# A minibinder against a DUF4262 domain-containing protein

The target is a DUF4262 domain-containing protein from Burkholderiales.

Target sequence: MARKIGEDISDQKVIDNVSEYGWHCTGIPPEGDLPGFAFTIGLFHSYDHPEFIIFGLPWEVAHEVLHLTVQGLKGGSIRDLSLPTDELLEGYPCVFVQVPETEYHEHVGYCRCYYEGNSFPLYQIVWPSNNGIYPWNADASEAFRSAQPVLGQSGKGV
Starting minibinder: MRTVELWMERLDGYLIYSLDIRDEDDGEEYELYFIFDIDDASERELSPEEFAELLERARRLRR

Co-folded model of the target and the binder:
């Protein structure tokens, strides 16, 4: 269930943004060897859509990609998360990977705080290299693979 | 409080992007320019002149 009153300034901003705009976008900067990432909060509460997380992009680009994802879901151009989409990064078909609940505590603490638990669906948006290589492919460079830790089962068909 | 407007364009294995930043607290407005390498997930800041040249090249390649 969605939290109504924040415990600090960051929590209150999430609550306020979800109330006013339907969702909030949180960015986590890179730290040491850990890549930066961004995720949504409030899509499940406001629109009955999953939340999304994306790794390895600059903050402003990640925010735009997440915004485009929300627009695509609301507009119907993104309907089946088992299918790739190239409308997020033109020419780079992005894939959605369902994130297991066991990964939530490491990455989406503010989202867990907002929902007071793990009762929300979460998908990771995974973008390919210029040659169509995904982080799970054998040809992926170390830098590319490290930029996008894939949190769920990937590379498998349905 | 800051407002940020993003503009972004693909250039082969790169994303080039600009941020138009307005700082509501002191009224300053300025632009920053960047290139992001898709293949190694790295970025660097560009001069306005570098960005303009790359943008022109990207637009020619999009024919």
């Amino acid at each position: 269930m969605a939290r109504k009153i924040g415990e600090d300034i960051s929590d209150q901003k999430v609550i306020d943004n979800v109330s006013e705009y339907g969702w909030h976008c949180t960015g986590i900067p890179p730290e040491g060897d850990l890549p930066g990432f961004a995720f949504t909060i409030g899509l499940f509460h406001s629109y009955d859509h999953p939340e999304f997380i994306i790794f390895g992009l600059p903050w402003e680009v990640a925010h735009e990609v997440l915004h485009l994802t929300v627009q695509g879901l609301k507009g119907g151009s993104i309907r089946d998360l088992s299918l790739p989409t190239d409308e997020l990064l033109e020419g780079y078909p992005c894939v959605f990977v369902q994130v297991p609940e066991t990964e939530y505590h490491e990455h989406v603490g503010y989202c867990r705080c907002y929902y007071e638990g793990n009762s929300f669906p979460l998908y990771q948006i995974v973008w390919p290299s210029n040659n169509g290589i995904y982080p799970w492919n054998a040809d992926a460079s170390e830098a590319f693979r490290s930029a996008q830790p894939v949190l769920g089962q990937s590379g498998k068909g349905v | 409080m800051r407002t940020v407007e993003l503009w972004m364009e693909r250039l082969d294995g790169y994303l080039i992007y600009s941020l138009d930043i307005r700082d509501e607290d002191d009224g300053e407005e300025y632009e920053l320019y960047f290139i992001f390498d898709i293949d190694d997930a790295s970025e660097r800041e560009l001069s306005p002149e570098e960005f303009a040249e790359l943008l022109e090249r990207a637009r020619r390649l999009r024919r």

Every structure and every verdict on binding below was computed, from models of the complex and how well their interfaces scored, and none was measured.

## Strand position 19 and the loop at Asn130

The first mutant carried glutamate in place of Leu19. This leucine sits on the binder's second strand, where it packed against the target's Glu60, a helical residue. Introducing the swap was predicted to decrease the binder's affinity for the target. In the model, the new Glu19 still lay against Glu60, but now with like charge facing like. The binder's Val4 picked up a contact with Glu60 as well, which did not make up the difference. Repulsion between the two acids is the likely reason.

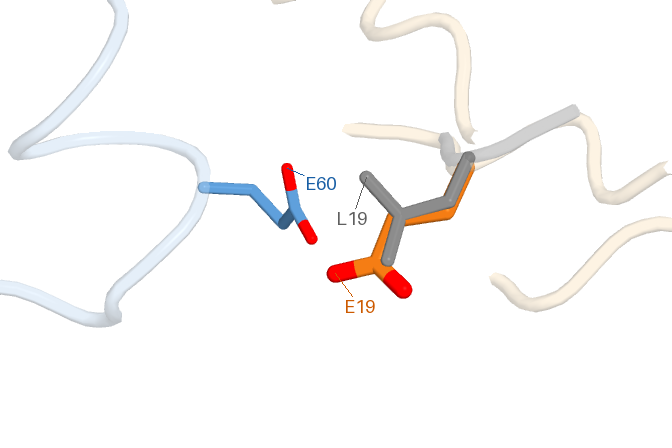
Close-up of glutamate in place of Leu19, with the old side chain in gray, the new one in orange and the target's Glu60 in blue. In every panel, a dashed line is a polar contact in that particular model; the text counts only contacts that most of the models share.

The template therefore kept Leu19, and the next mutant put phenylalanine in place of Asp39. Asp39 lies in a binder loop, and its side chain hydrogen-bonded to the backbone of the target's Asn130. The variant behaved, by prediction, as a badly compromised binder. The modelled complex was too uncertain to show where Phe39 would settle. Phenylalanine's side chain cannot form that hydrogen bond, which probably accounts for at least part of the loss.

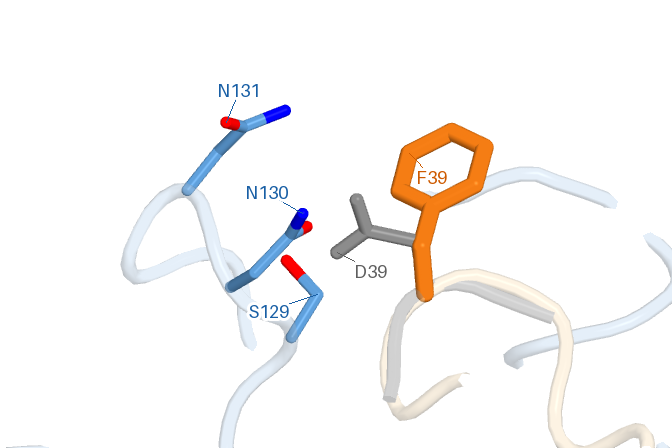
Close-up of phenylalanine in place of Asp39, near the target's Ser129, Asn130 and Asn131.

With Asp39 restored, three swaps were made together: tryptophan in place of Arg10, tyrosine in place of Asp39 and serine in place of Glu43. Arg10, on the first strand, packed on the target's Gly91 and Tyr92 and hydrogen-bonded to Tyr92 and Asn130. Asp39 held the backbone of Asn130, and Glu43, on the fifth strand, packed on Pro58. The predicted binding outlook for the triple mutant was negative. The model gave no trustworthy placement for any of the three new side chains. Polar and charged contacts were put at risk at more than one position, but nothing here shows which swap did the harm.

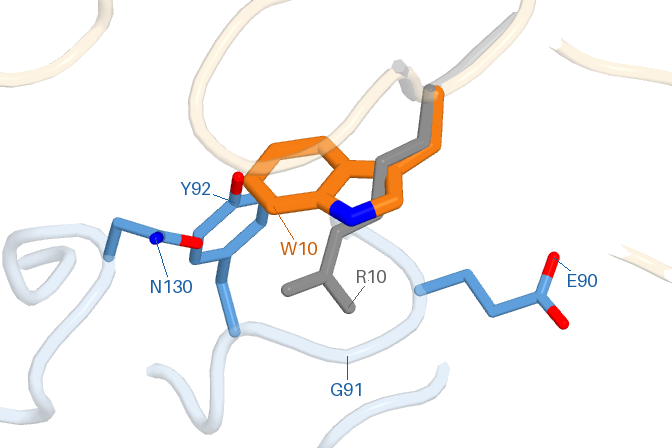
Close-up of tryptophan in place of Arg10, laid onto the earlier design's pose, with the target's Glu90, Gly91, Tyr92 and Asn130.

## The first strand and the loop at position 26

Again the template stood unaltered, and the next mutant had glutamate in place of Arg2. Near the start of the first strand, Arg2 made no steady contact with the target. Once the swap was made, the interaction was predicted to be preserved much as in the template. Glu2 made no steady contact either, so even a reversal of charge had little to act on in this pose. The swap was not carried forward.

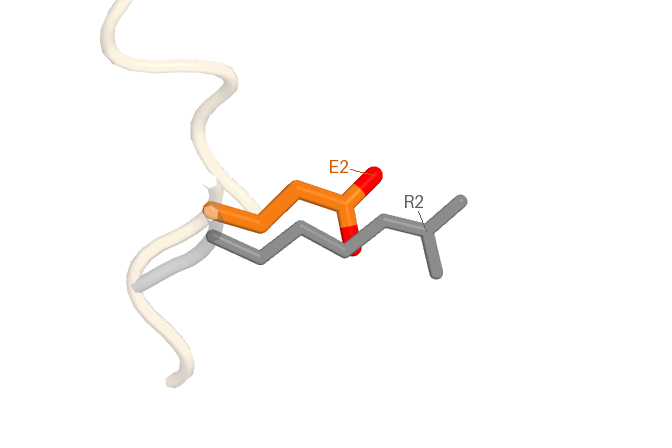
Close-up of glutamate in place of Arg2, where no target residue is close enough to be drawn.

Next came histidine in place of Met8, further along the same strand. Met8 packed on the target's Val61, with its flexible, nonpolar side chain against a nonpolar neighbor. All told, the mutant was predicted to bind the target far more weakly. The position of His8 could not be read reliably from the model. Histidine is more polar than methionine and probably a poorer partner for Val61, though the contacts cannot confirm that.

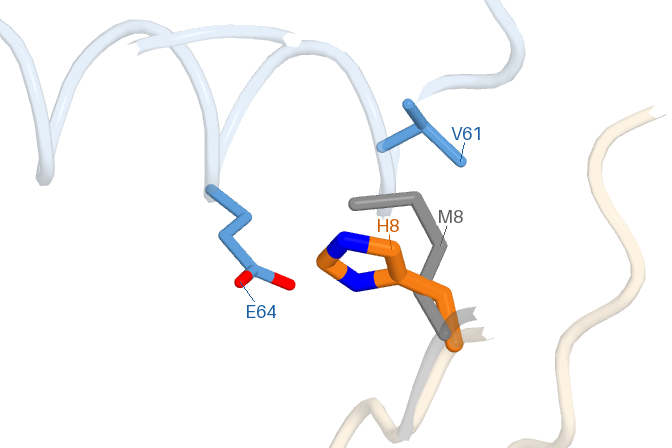
Close-up of histidine in place of Met8, beside the target's Val61 and Glu64.

Met8 stayed, and attention moved to a loop, with threonine in place of Asp26. The aspartate had no steady contact with the target. Introducing threonine was predicted to leave the binder's affinity essentially unchanged. Thr26 made no steady contact either, so removing the negative charge disturbed nothing visible at the interface. The template kept its aspartate.

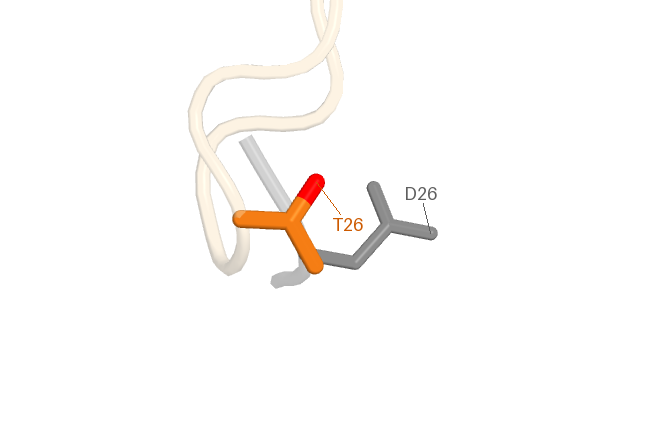
Close-up of threonine in place of Asp26, with the old binder laid onto the new pose and no target residue close enough to be drawn.

## The loops around Tyr92 and Trp127

The next mutant combined proline in place of Gly13, proline in place of Leu32 and phenylalanine in place of Ile38. All three positions are in loops. Gly13 only grazed the target's Tyr92 and Asn130, Leu32 had no steady target contact, and Ile38 packed on Tyr92, Trp127 and Ser129. The variant behaved, by prediction, as an improved binder, and all three swaps entered the template. Phe38 now packed on Leu89, Tyr92 and Trp127, while Pro13 packed on Asn130. Pro32 still touched nothing steadily. Arg10 lost its hydrogen bonds to Tyr92 and Asn130, and Asp12 exchanged a backbone hydrogen bond to Tyr92 for one from its side chain. A larger aromatic surface at position 38 may have helped, but the three swaps were not separated.

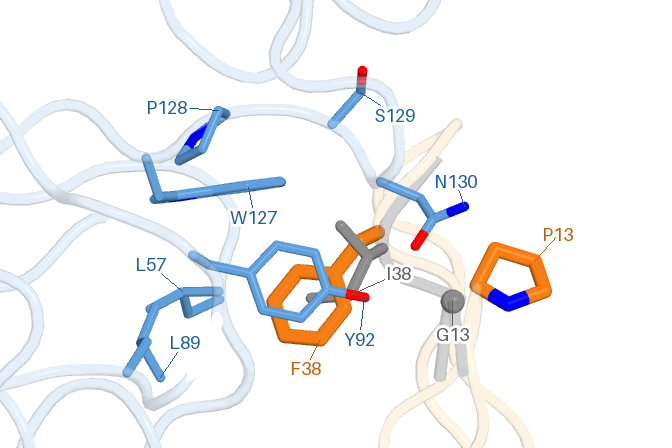
Close-up of phenylalanine in place of Ile38 and proline in place of Gly13, with the target's Leu57, Leu89, Tyr92, Trp127, Pro128, Ser129 and Asn130.

On this new template, another triple mutant had tyrosine in place of Met8, leucine in place of Phe36 and leucine in place of Glu43. Met8 now made only a light contact with the target's Val61. Phe36, on the fourth strand, packed on Leu57, Pro58 and Trp127, and Glu43 packed on Pro58. The binding outlook was predicted to be strongly negative. None of the new side chains could be placed with confidence. Leucine offers less surface than phenylalanine and no aromatic ring, so the swap at position 36 may have contributed, but the blame cannot be divided among the three.

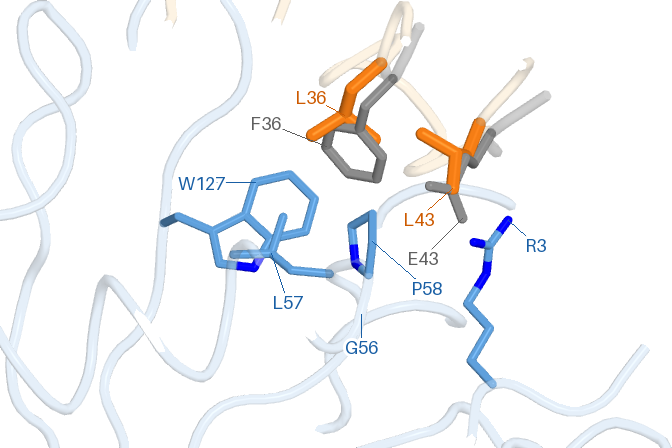
Close-up of leucine in place of Phe36 and leucine in place of Glu43, with the target's Arg3, Gly56, Leu57, Pro58 and Trp127.

## Strand positions facing Pro58, Val61 and Glu64

Position 8 was tried again from the same template, with lysine in place of Met8 and its slight contact with Val61. Once this swap was made, the interaction with the target was predicted to be strengthened. Lys8 formed a salt bridge with the target's Glu64, while Arg10 gave up its packing on Tyr92. Pairing opposite charges is the likely source of the gain. Lys8 was carried forward.

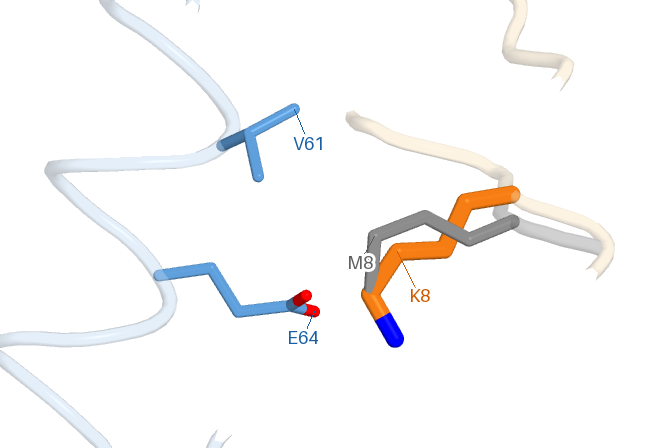
Close-up of lysine in place of Met8, with the target's Val61 and Glu64.

The following mutant had phenylalanine in place of Tyr17. On the second strand, this tyrosine packed on the target's Pro58 and Val61. All told, the variant was predicted to bind the target more strongly, and Phe17 joined the template. It kept its packing on Pro58 but not on Val61. Elsewhere, the side chain of Arg2 gained a hydrogen bond to the backbone of the target's Ala2, Leu19 packed on Arg3, and Ile21 packed on Met1. Losing a polar hydroxyl beside Pro58 may have helped, though the contacts gained elsewhere could matter just as much.

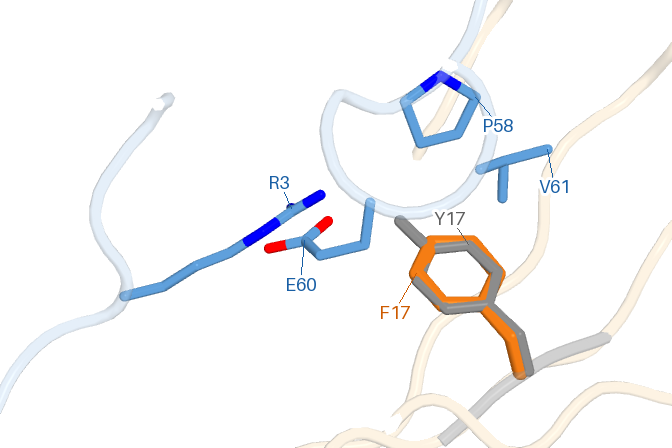
Close-up of phenylalanine in place of Tyr17, with the target's Arg3, Pro58, Glu60 and Val61.

## Loop position 38 and the two strand leucines

Next, leucine in place of Phe38 tested the aromatic ring by itself. Phe38 packed on the target's Leu89, Tyr92 and Trp127. Introducing leucine was predicted to decrease the binder's affinity. Leu38 held on to Tyr92 and Trp127 but lost Leu89. Arg10 regained packing on Tyr92, while Asp12 lost its own there, Leu15 left Val61 and Phe36 left Gly56. The smaller, non-aromatic side chain probably filled this site less well.

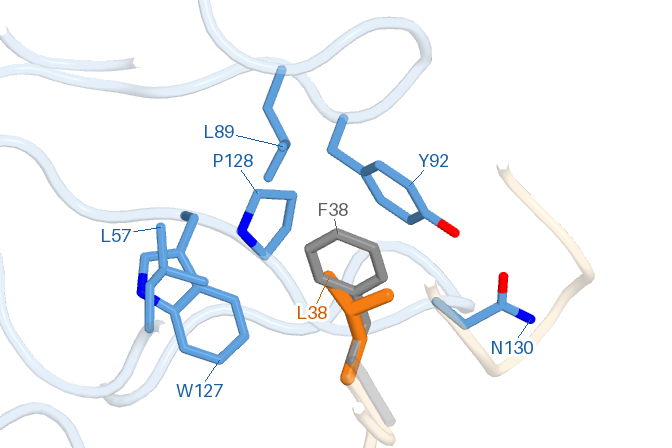
Close-up of leucine in place of Phe38, with the target's Leu57, Leu89, Tyr92, Trp127, Pro128 and Asn130.

Phe38 remained, and the next mutant had tyrosine in place of Leu6. This first-strand leucine packed on Glu60, Val61 and Glu64 of the target. The variant behaved, by prediction, as a compromised binder. Tyr6 kept only the contact with Glu60, although Arg10 gained a hydrogen bond to the backbone of Glu90. Tyrosine is bulkier and more polar, and it seems to have suited this spot less well than leucine.

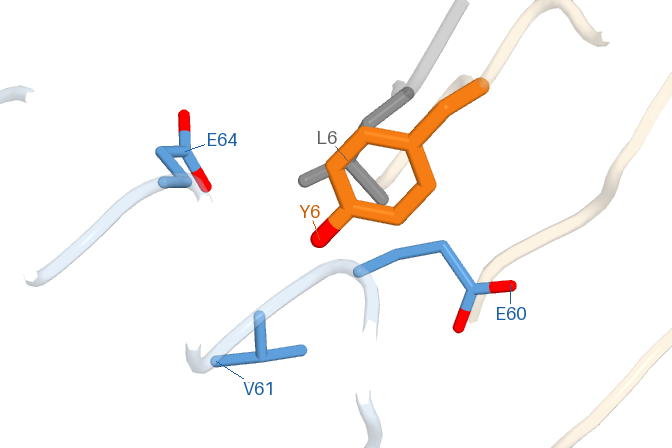
Close-up of tyrosine in place of Leu6, with the target's Glu60, Val61 and Glu64.

Tyrosine was then put in place of Leu19, which by now packed on both Arg3 and Glu60 of the target. The predicted binding outlook was strongly negative. Tyr19 packed on Glu60 and hydrogen-bonded to it, yet it lost Arg3. Arg2 dropped its bond to the backbone of Ala2, Ile21 left Met1 and Phe34 left Arg3, while Phe17 gained Val61. One new hydrogen bond apparently could not offset the packing lost around it.

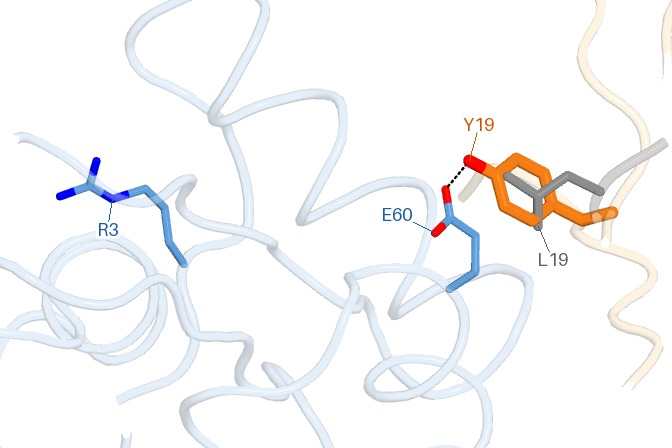
Close-up of tyrosine in place of Leu19, with the target's Arg3 and Glu60.

## Strand position 10 and the contact at Met1

With Leu19 back, proline was put in place of Arg10, which in this template packed on the target's Glu90 and formed a salt bridge with it. Once the swap was made, the interaction was predicted to be severely undermined. Pro10 made no steady target contact. Lys8 lost its salt bridge with Glu64, Leu6 its packing on Glu60, and Arg2 its bond to the backbone of Ala2. Arg2 instead paired with Glu60, where Val4 also packed. Proline carries no charge to offer Glu90, which likely explains part of the loss.

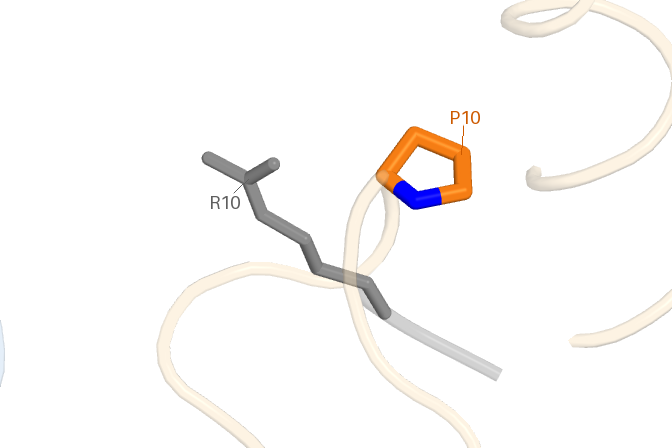
Close-up of proline in place of Arg10, with the old binder laid onto the new pose and no target residue close enough to be drawn.

The same arginine was also exchanged for threonine, putting the same salt bridge with Glu90 at stake. All told, the mutant was predicted to bind the target more weakly, though the drop was smaller than with proline. Thr10 only skimmed Glu90 and Tyr92. Phe17 gained Val61, but Asp12 lost its packing on Tyr92 and Phe36 its packing on Gly56. Threonine is short and uncharged, so it probably could not replace what arginine gave.

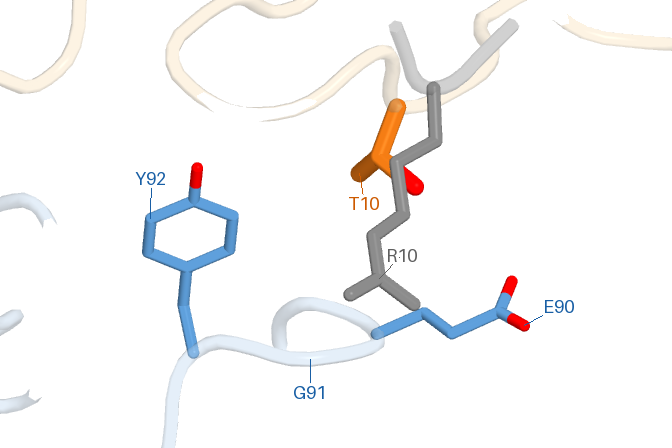
Close-up of threonine in place of Arg10, with the target's Glu90, Gly91 and Tyr92.

Arg10 stayed, and asparagine was tried in place of Asp23, a second-strand residue in slight contact with the target's Met1. Introducing it was predicted to leave affinity about the same. Asn23 made the same slight contact, so the charge at this position appears to matter little. The template was left as it stood.

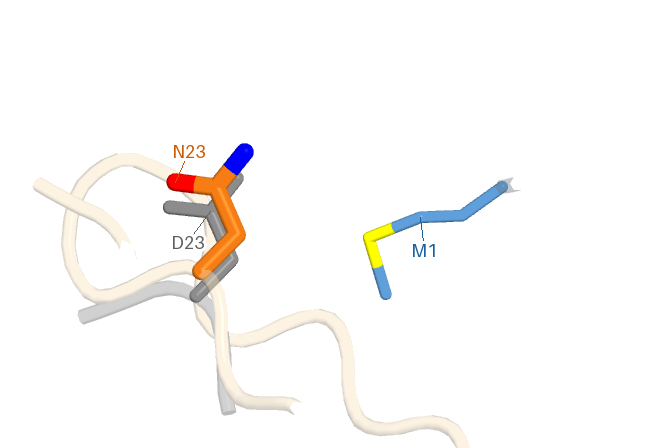
Close-up of asparagine in place of Asp23, with the target's Met1.

## The assembled interface

The best design overall was the template bearing Lys8, Pro13, Phe17, Pro32 and Phe38. It was predicted to bind far better than the starting minibinder, with a confidently modelled interface.

Best design: MRTVELWKERLDPYLIFSLDIRDEDDGEEYEPYFIFDFDDASERELSPEEFAELLERARRLRR

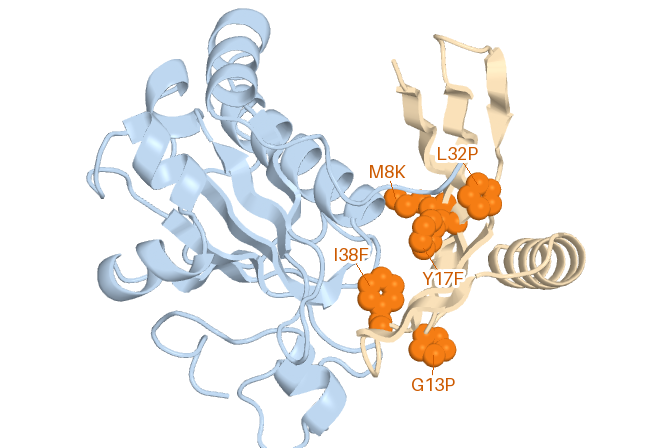
The whole final complex, with the target in pale blue, the binder in pale orange and the side chains that differ from the start as orange spheres.

## What this target wants from a binder

The predictions favor positive charge opposite the target's acidic residues. Lysine at position 8 pairs with Glu64, and arginine at position 10 pairs with Glu90. Threonine and proline at position 10 both fared worse, while an acid facing Glu60 from position 19 was a liability.

Between those charges, the surface favors fitted nonpolar side chains. Leucine did better than tyrosine at position 6, and better than either glutamate or tyrosine at position 19, even though the tyrosine there gained a hydrogen bond. Phenylalanine was preferred to tyrosine at position 17, against Pro58, and to leucine at position 38, among Leu89, Tyr92 and Trp127. Phe36 also packs broadly, but its replacement was tried only alongside other swaps, so its importance is less certain.

Asp39 is worth keeping for its hydrogen bond to the backbone of Asn130, since phenylalanine there was heavily penalized. Glu43 packs on Pro58 and forms a salt bridge with Arg3 in the best model, but it too was altered only in combination. The benefit of proline at positions 13 and 32 likewise remains unseparated.

Positions 23 and 26 tolerated the single changes tried. So did position 2, but that test came before Arg2 reached the backbone of Ala2, so its freedom may not hold in the best design. On balance, the predictions advise against placing acids near Glu60, giving up the positive charge at position 10, or trading well-packed leucines for tyrosine merely to gain a polar contact.